The target was a DUF4286 domain-containing protein from Capnocytophaga.

Target sequence: MYVYNLTAVVEQSVLADWQEWFAAVYEPTLAAQEGLKVRVYKVLGAEEAQFAIHHEMSSTSDLQEFVKGQLQALVNQASKRFGEKVLFFGTTLHLNKEF

Starting nanobody, numbered sequentially: QVQLQESGGGLVQAGGSLRLSCTVSGRTSSNSAMGWFRQAAGKGREFVAAMDRNEKLKYHTDSVKGRFTISKDSAKNTMYLQMNSLKPEDTAVYYCAHWRLRRSVTGDGAKLNWGQGTQVTVSS

Folding the sequences together gives this model.
Amino acid sequence: MYVYNLTAVVEQSVLADWQEWFAAVYEPTLAAQEGLKVRVYKVLGAEEAQFAIHHEMSSTSDLQEFVKGQLQALVNQASKRFGEKVLFFGTTLHLNKEF
Amino acid sequence: QVQLQESGGGLVQAGGSLRLSCTVSGRTSSNSAMGWFRQAAGKGREFVAAMDRNEKLKYHTDSVKGRFTISKDSAKNTMYLQMNSLKPEDTAVYYCAHWRLRRSVTGDGAKLNWGQGTQVTVSS
Repeated sequence: MYVYNLTAVVEQSVLADWQEWFAAVYEPTLAAQEGLKVRVYKVLGAEEAQFAIHHEMSSTSDLQEFVKGQLQALVNQASKRFGEKVLFFGTTLHLNKEF
Repeated sequence: QVQLQESGGGLVQAGGSLRLSCTVSGRTSSNSAMGWFRQAAGKGREFVAAMDRNEKLKYHTDSVKGRFTISKDSAKNTMYLQMNSLKPEDTAVYYCAHWRLRRSVTGDGAKLNWGQGTQVTVSS
């Protein structure tokens, strides 16, 4: 299993608007993708609202295509709408061990 | 439950226009959105546009912004997608969809109710 973690750091001043966009655009875009499992975690203890969004696929090539394509389009849309008030950081992970 | 039916697809030359319609039946929640997706041959379904129930918030993907407009007629229970300045890359099956707006951080994401789709073909 491969996971693309996208961390969103959201200024309080735009949090409500960002959550509306996320529910109306981000979530349905991901729900429309076959073979994609998404988990959204709220990061505890952070000064700004932070969310870790895990995008999981079984194929690394499918994940990379999704990240370069539709996920990048979502990030670009958010950046145009929210500017620097929402920051994104991405990391690709591979499940090495589970017990 | 919610049922959706698309119409208005067809063949059009590049630069032309079409208006898609989506008739909605069944019960909708007060906190929901409706929108359009499209699927080109061999591709996944792509978000095109969405709006909330009250049309206060509208969203369009970048590639259609300024060319496509989402709207509705609440008296007719019909959502529209006005497509102007059409390009060959807009060729796809267009689906209308309905989903609840949830602000939960728990794992289950949006569950979409889909229409059957309508083909739009833009010739060069």

All structures and binding effects described here came from computation rather than measurement.

## Variant 1

The binder first received Glu55Gly/Leu57Ser/Ala110Leu. In CDR2, Glu55 had no steady target contact and Leu57 lay against target Glu20; in CDR3, Ala110 touched target Glu27. The variant was predicted to bind better and became the reference.

Ser57 now hydrogen-bonded to target Glu20, and Leu110 reached across target Glu27, Pro28 and Ala31, while Gly55 stayed uninvolved. Binder Phe37, Trp99 and Leu112 gained packing, and Val105 left target Phe51. A hydroxyl beside the carboxylate and fuller coverage of the helical surface may both have helped.

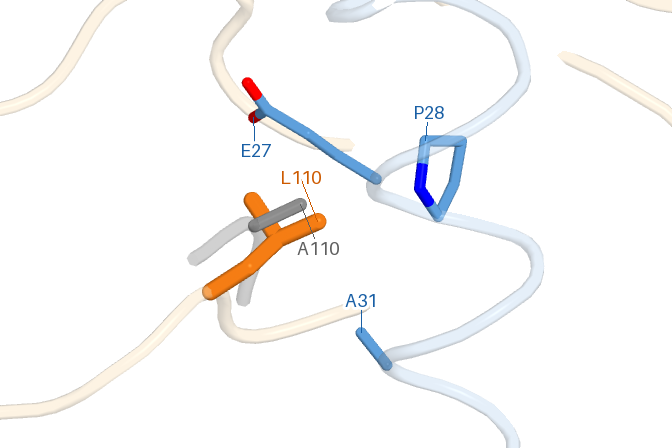
Ala110Leu is shown with the old side chain in gray, the new one in orange, and target Glu27, Pro28 and Ala31 in blue. Only one of the repeated predictions is pictured each time, with dashes for its possible hydrogen bonds; the text follows the consensus of the predictions, so the two can differ.

## Variant 2

Tyr59Ser/Leu101Phe/Arg103Tyr altered CDR2 and CDR3. Tyr59 had rested against target Trp21, Ala24, Val25 and Arg81, and Leu101 against target Ala23 and Ala24, while Arg103 formed a salt bridge with target Glu27. Predicted affinity fell sharply, and the reference was kept. The binder could not be placed reliably; losing the broad tyrosine ring was one plausible cause.

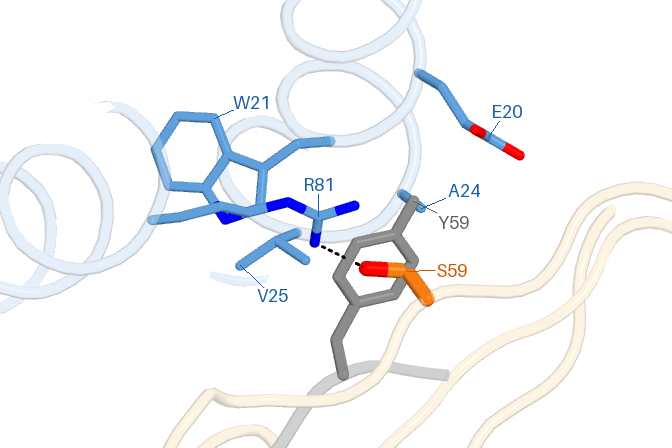
Tyr59Ser is shown with target Glu20, Trp21, Ala24, Val25 and Arg81.

## Variant 3

Arg103Leu/Val105Pro replaced the CDR3 arginine paired with target Glu27 and a valine with no lasting contact. The mutations were predicted to be helpful and were carried forward.

Leu103 only grazed target Gln19, Glu20 and Ala23, and Pro105 made no steady contact, but binder Arg102 took over the salt bridge to Glu27. The benefit may have come from loop shape, since proline restricts the backbone.

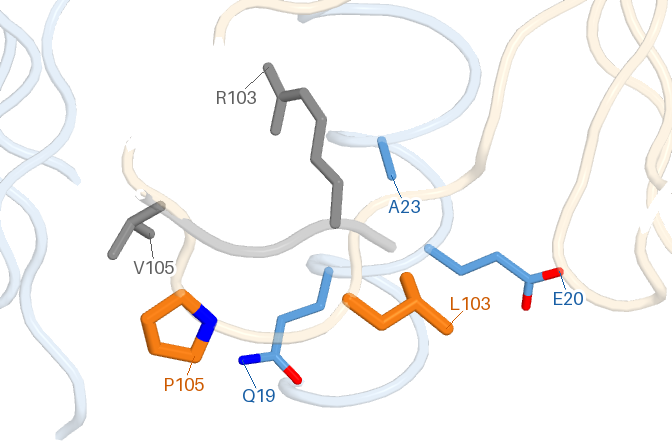
Arg103Leu/Val105Pro is shown near target Gln19, Glu20 and Ala23, with the old binder overlaid on the new pose.

## Variant 4

Asp52Thr/Gly107Thr/Asp108Glu changed a CDR2 aspartate lying close to target Glu20 and two CDR3 residues without steady contacts. By the model, this variant was more likely to bind, and it became the reference.

Thr52 packed against target Glu20, which also gained a hydrogen bond from binder Tyr59. Thr107 and Glu108 remained uninvolved. Relief of repulsion between two carboxylates was the likeliest explanation, although Asp52Thr was not tested alone.

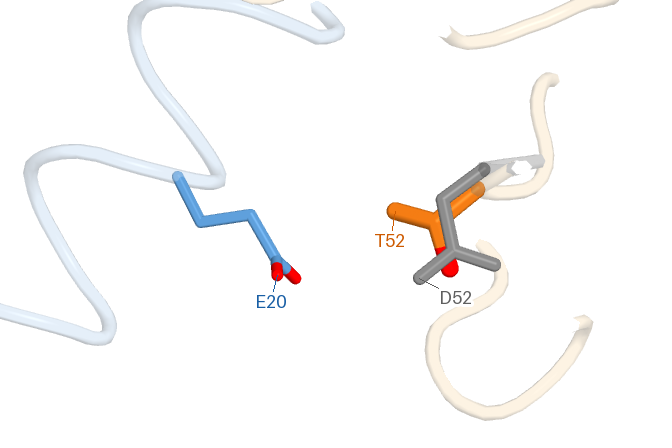
Asp52Thr is shown beside target Glu20.

## Variant 5

Next came Tyr59Phe/Leu101Asp/Arg102Lys. Tyr59 had combined ring packing with its hydrogen bond to target Glu20, Leu101 covered target Ala23 and Ala24, and Arg102 paired with target Glu27. The variant was predicted to bind far worse.

Phe59 preserved the packing but lacked the bonding hydroxyl. Asp101 touched only target Ala23, which Lys102 merely brushed, and the salt bridge was gone. Losing these polar interactions while placing a charge against a nonpolar patch probably explained the decline.

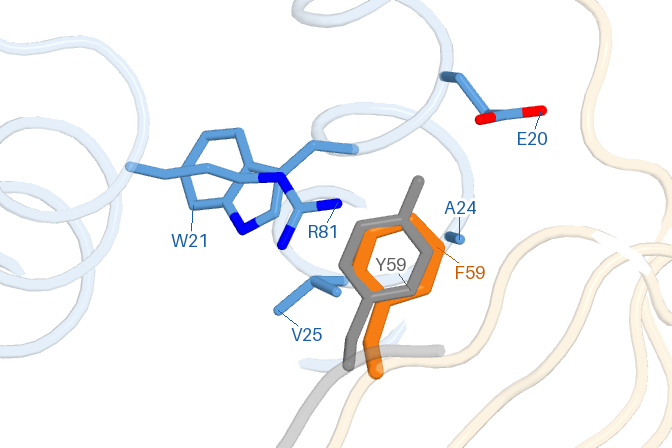
Tyr59Phe is shown among target Glu20, Trp21, Ala24, Val25 and Arg81.

## Variant 6

Tyr59Ile/Arg102Ser/Leu110Phe replaced the tyrosine bonded to target Glu20, the arginine paired with target Glu27, and the leucine spanning target Glu27, Pro28 and Ala31. Together they were predicted to be very harmful. No dependable binding arrangement emerged, possibly because several anchoring points were disturbed at once.

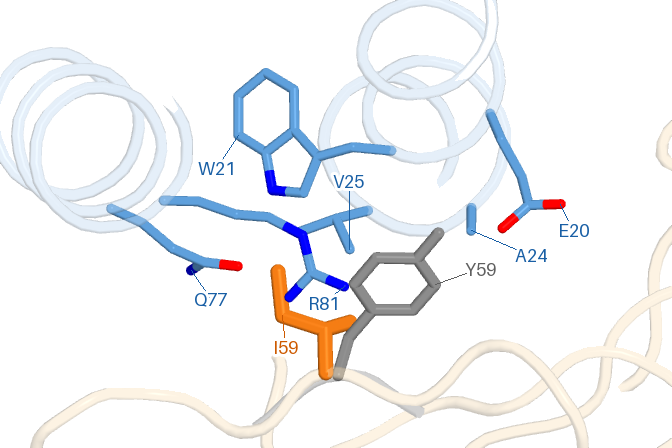
Tyr59Ile is overlaid on the reference pose near target Glu20, Trp21, Val25 and Arg81.

## Variant 7

Tyr59Leu/Leu103Asn exchanged the extensively packed CDR2 tyrosine and a CDR3 leucine that skimmed target Gln19, Glu20 and Ala23. The model rated binding much less likely and left the binder's position uncertain. Because Leu103 had so little contact, loss of the tyrosine's ring and hydroxyl seemed the stronger explanation.

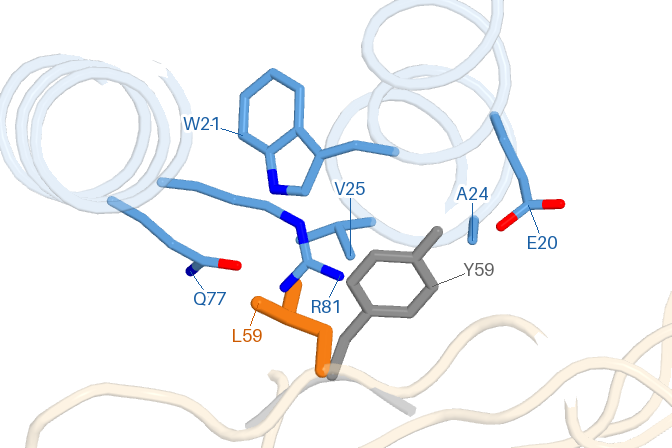
Tyr59Leu is overlaid on the reference pose near target Glu20, Trp21, Val25 and Arg81.

## Variant 8

Met34Leu/Ser57Leu altered a CDR1 methionine with no steady target contact and the serine hydrogen-bonded to target Glu20. Predicted affinity fell.

Leu57 still touched Glu20, but the hydrogen bonds from binder positions 57 and 59 both disappeared. This agreed with variant 1 in suggesting that the carboxylate preferred a hydroxyl neighbor, although an effect of Met34Leu could not be excluded.

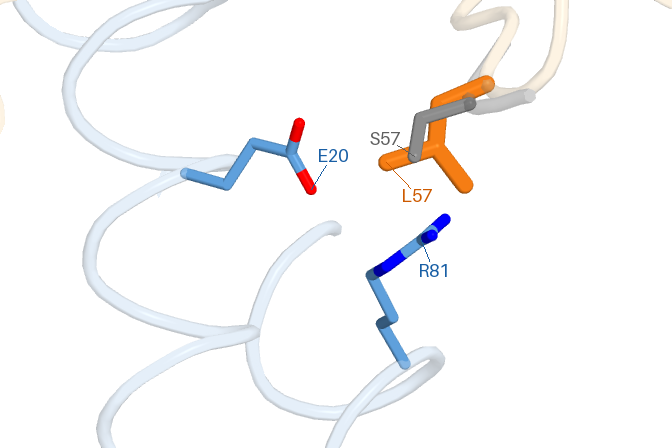
Ser57Leu is shown with target Glu20 and Arg81.

## Variant 9

Tyr59Thr/Trp99Ile substituted two aromatic residues. Tyr59 had covered the patch around target Trp21 and Val25, while Trp99 in CDR3 hydrogen-bonded to the backbone of target Ala23 and lay over Ala24 and Pro28. The variant was predicted to bind much worse, with no well-defined complex. The smaller, branched side chains probably could not reproduce the reach or flat surfaces of the rings.

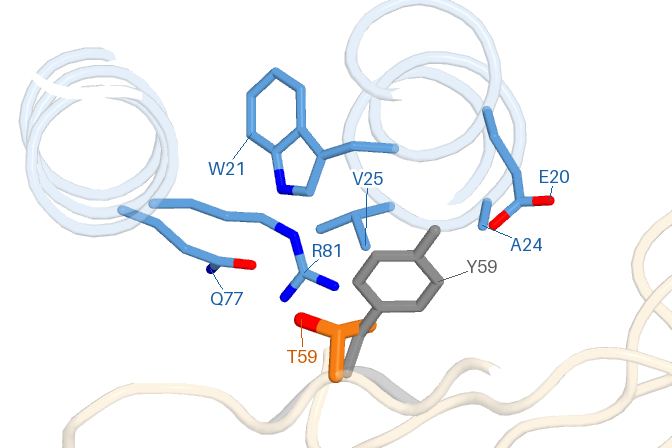
Tyr59Thr is overlaid on the reference pose near target Glu20, Trp21, Val25 and Arg81.

## Variant 10

In Ser57Leu/Arg100Val/Arg102Ser, the original serine had bonded to target Glu20 and Arg102 to target Glu27, whereas Arg100 had no steady partner. Predicted affinity dropped steeply, and the binding geometry was unresolved. The loss exceeded that of variant 8, which shared Ser57Leu, suggesting that one or both CDR3 arginines mattered.

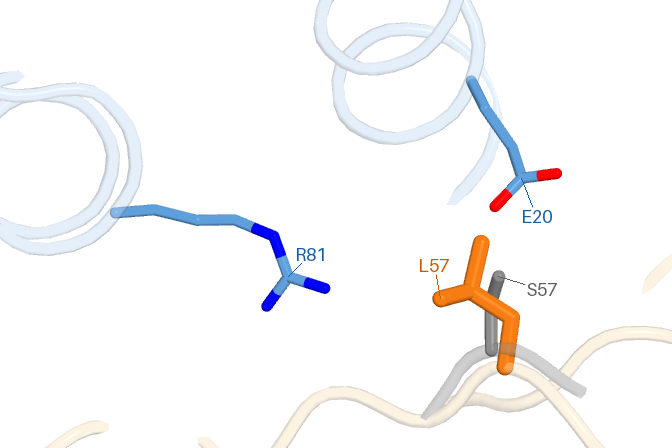
Ser57Leu is overlaid on the reference pose beside target Glu20 and Arg81.

## Variant 11

Ser57Lys/Trp99Ser replaced the serine bonded to target Glu20 and the tryptophan engaging target Ala23, Ala24 and Pro28. This variant was less likely to bind, by the model.

The binder adopted a different pose: Lys57 grazed target Glu11, and Ser99 hydrogen-bonded to the backbone of target Phe88 and touched Phe89. The shift suggested that the replaced residues had helped hold the original arrangement.

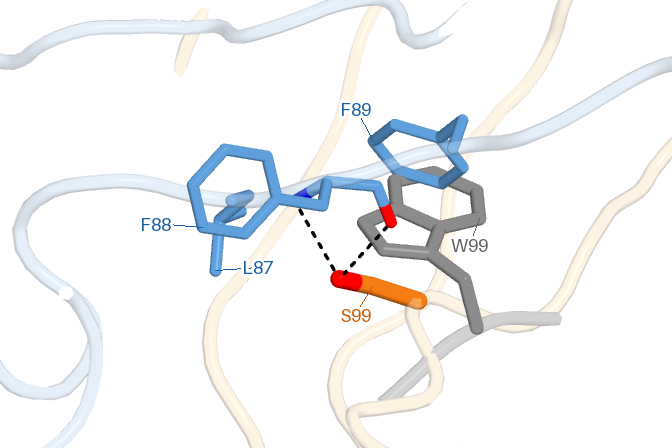
Trp99Ser is shown near target Leu87, Phe88 and Phe89, with the old binder overlaid on the new pose.

## Variant 12

Tyr59Leu/Trp99Arg/Leu112Val changed both aromatics touching target Ala24, along with the CDR3 leucine covering target Pro28, Ala31 and Ala32. The combination was predicted to be strongly harmful. No trustworthy contacts could be assigned, but smaller side chains and a new charge were probably a poor match for this largely nonpolar surface.

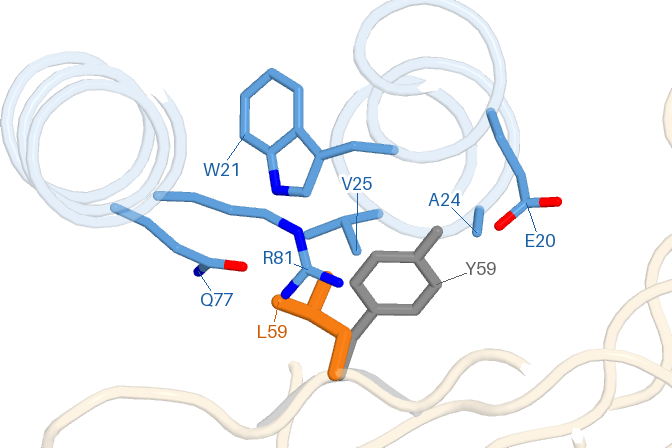
Tyr59Leu is overlaid on the reference pose near target Trp21, Ala24, Val25 and Arg81.

## Variant 13

Ala50Ile/Lys58Tyr/Tyr59Met lay entirely in CDR2. Ala50 had lightly touched target Ala24, and Lys58 target Arg81, while Tyr59 packed against both. Binding became far less likely in the model, which settled on no clear placement. Flexible methionine may have been an inadequate substitute for tyrosine, and isoleucine may have crowded the helix.

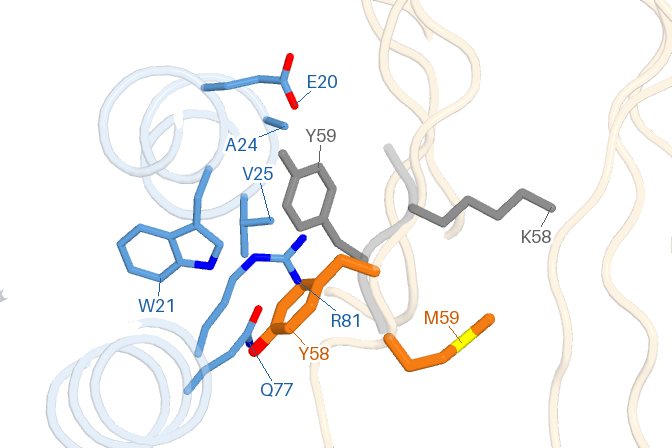
Lys58Tyr/Tyr59Met is overlaid on the reference pose near target Glu20, Trp21, Gln77 and Arg81.

## Variant 14

Ser57Asp/Leu110Lys introduced charges at the serine bonded to target Glu20 and the leucine lying over target Glu27, Pro28 and Ala31. A large fall in predicted affinity followed.

Asp57 formed a salt bridge with target Arg81 but sat against the like-charged Glu20. Lys110 retained only target Ala31, without pairing with Glu27, and binder Leu112 lost target Ala32. Repulsion and reduced packing apparently outweighed the new bridge.

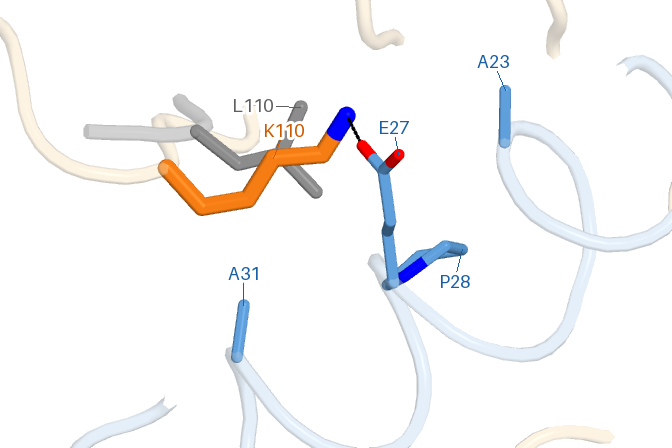
Leu110Lys is shown with target Ala23, Glu27, Pro28 and Ala31.

## Variant 15

Leu103Arg/Pro105Val/Leu110Ala returned three CDR3 positions to their starting residues. Leu103 had made only glancing contact and Pro105 none that persisted, while Leu110 covered target Glu27, Pro28 and Ala31. The variant was predicted to bind worse.

Arg103 and Val105 scarcely touched the target, and Ala110 reached only target Glu27. Binder Arg102 lost its salt bridge, and Leu112 lost target Ala31 and Ala32, suggesting that the replaced residues had helped position their neighbors.

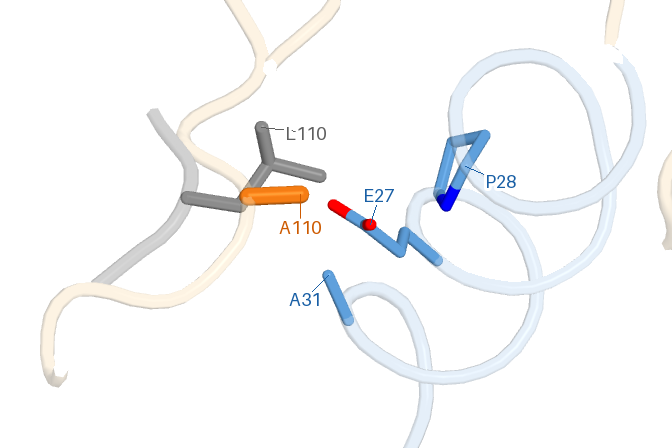
Leu110Ala is shown beside target Glu27, Pro28 and Ala31.

## Variant 16

Thr52His/Ser57Asn/Leu110Ser changed two small residues contacting target Glu20 and the leucine over target Glu27, Pro28 and Ala31. These mutations were predicted to be harmful.

Asn57 kept a hydrogen bond to target Glu20, but His52 hardly touched that residue and Tyr59 lost its bond to it. Ser110 only skimmed target Glu27 and Ala31, and Leu112 left target Ala32. A poorer fit at both patches was the probable cause.

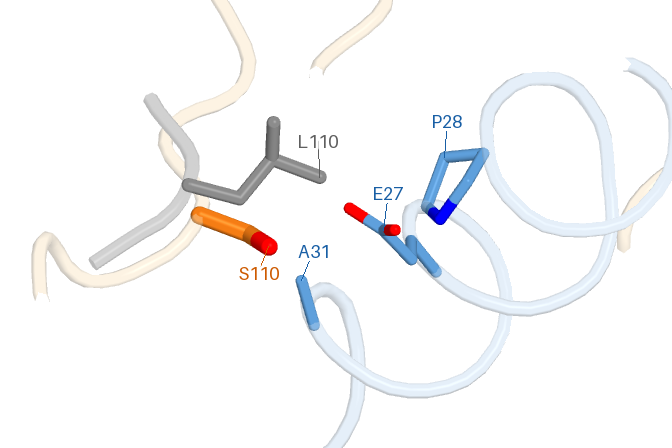
Leu110Ser is shown beside target Glu27, Pro28 and Ala31.

## Variant 17

Ser57Asn/Tyr59Arg/Arg102Met replaced both hydroxyl partners of target Glu20 and the arginine paired with target Glu27. Predicted affinity declined greatly, and no reliable complex was obtained. Since Asn57 had allowed a defined pose in variant 16, the mutations at binder positions 59 and 102 were the likelier causes.

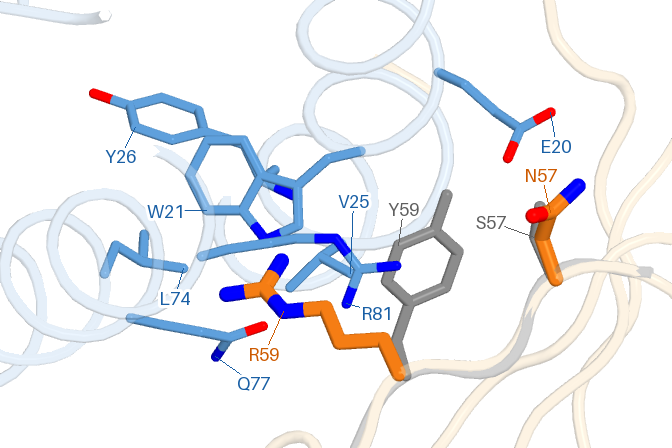
Ser57Asn/Tyr59Arg is overlaid on the reference pose near target Glu20, Trp21, Val25 and Arg81.

## Variant 18

Ala50Val/Lys58Gln/Leu112Trp altered residues lightly touching target Ala24 and Arg81, respectively, and the leucine over target Pro28, Ala31 and Ala32. The result was predicted to bind far worse.

Val50 packed against target Ala24, and Gln58 still grazed Arg81. Trp112 contacted target Glu27, Pro28 and Ala31, but not Ala32. Binder Arg102 lost its salt bridge, Leu110 lost target Pro28, and Phe47 lost target Thr29. The bulky indole may have displaced its neighbors.

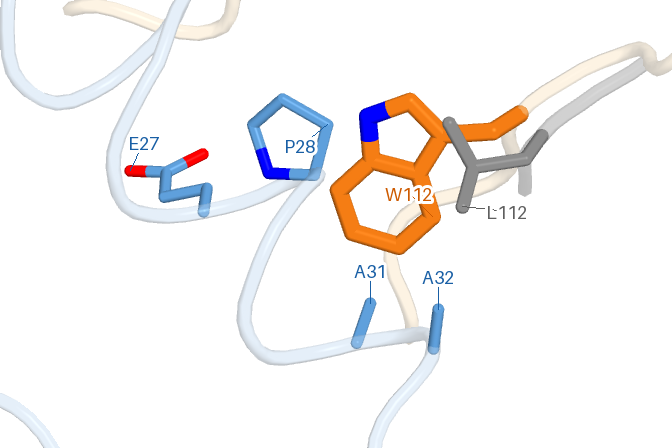
Leu112Trp is shown with target Glu27, Pro28, Ala31 and Ala32.

## Variant 19

Ala50Asn/Arg102Tyr/Leu112Tyr replaced the alanine near target Ala24, the arginine paired with target Glu27, and the leucine covering target Pro28, Ala31 and Ala32. By the model, the variant was much less likely to bind. Its placement was too uncertain for contacts to explain this, although lost charge pairing and crowding were plausible.

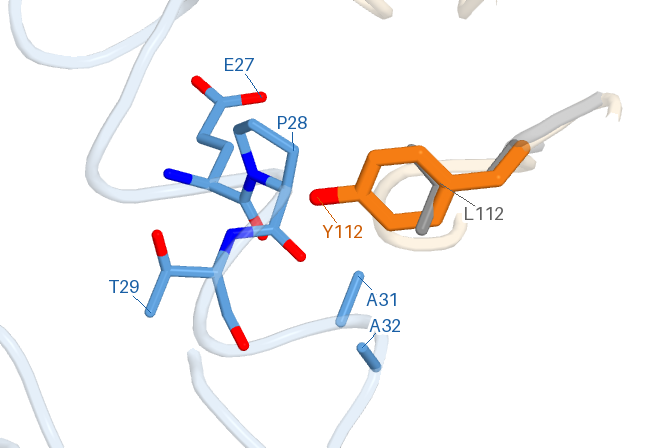
Leu112Tyr is overlaid on the reference pose near target Glu27, Pro28, Thr29, Ala31 and Ala32.

## Final design and target preferences

Variant 4 was the best design and was predicted to bind far better than the starting nanobody. It carried Asp52Thr/Glu55Gly/Leu57Ser/Arg103Leu/Val105Pro/Gly107Thr/Asp108Glu/Ala110Leu, accumulated through variants 1, 3 and 4.

Final sequence: QVQLQESGGGLVQAGGSLRLSCTVSGRTSSNSAMGWFRQAAGKGREFVAAMTRNGKSKYHTDSVKGRFTISKDSAKNTMYLQMNSLKPEDTAVYYCAHWRLRLSPTTEGLKLNWGQGTQVTVSS

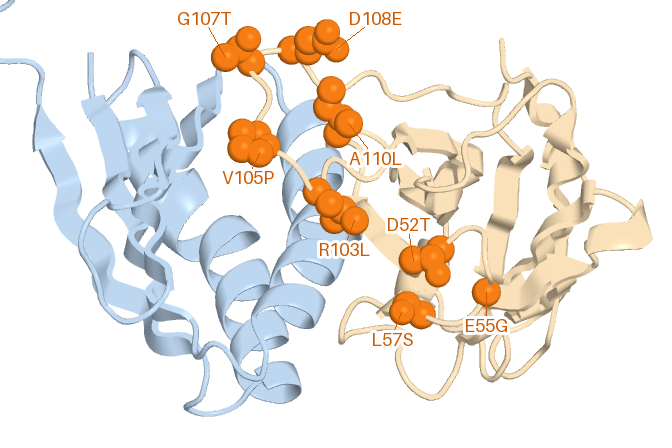
The final complex is shown with the target in pale blue, the binder in pale orange, and side chains differing from the start as orange spheres.

Because mutations always came in groups, preferences at single positions remained inferences. The predictions favored covering the target's nonpolar helical surface, from Trp21 to Ala32, with binder Tyr59, Trp99 and leucines at 101, 110 and 112. Framework Phe37, Phe47 and Trp114 extended this packing, and binder Asp62 paired with target Lys80; those four were never varied.

At the target's glutamates, the predictions favored polar partners: small, neutral Thr52 and the hydroxyls of Ser57 and Tyr59 for Glu20, and Arg102 for Glu27, perhaps positioned by binder Leu103 and Pro105. They disfavored acidic binder residues at 52 or 57, charges or small polar groups at the packing positions, and added bulk at 50 or 112. Most consistently, they favored keeping binder Tyr59, whose ring and hydroxyl met both the nonpolar and the polar needs of this target.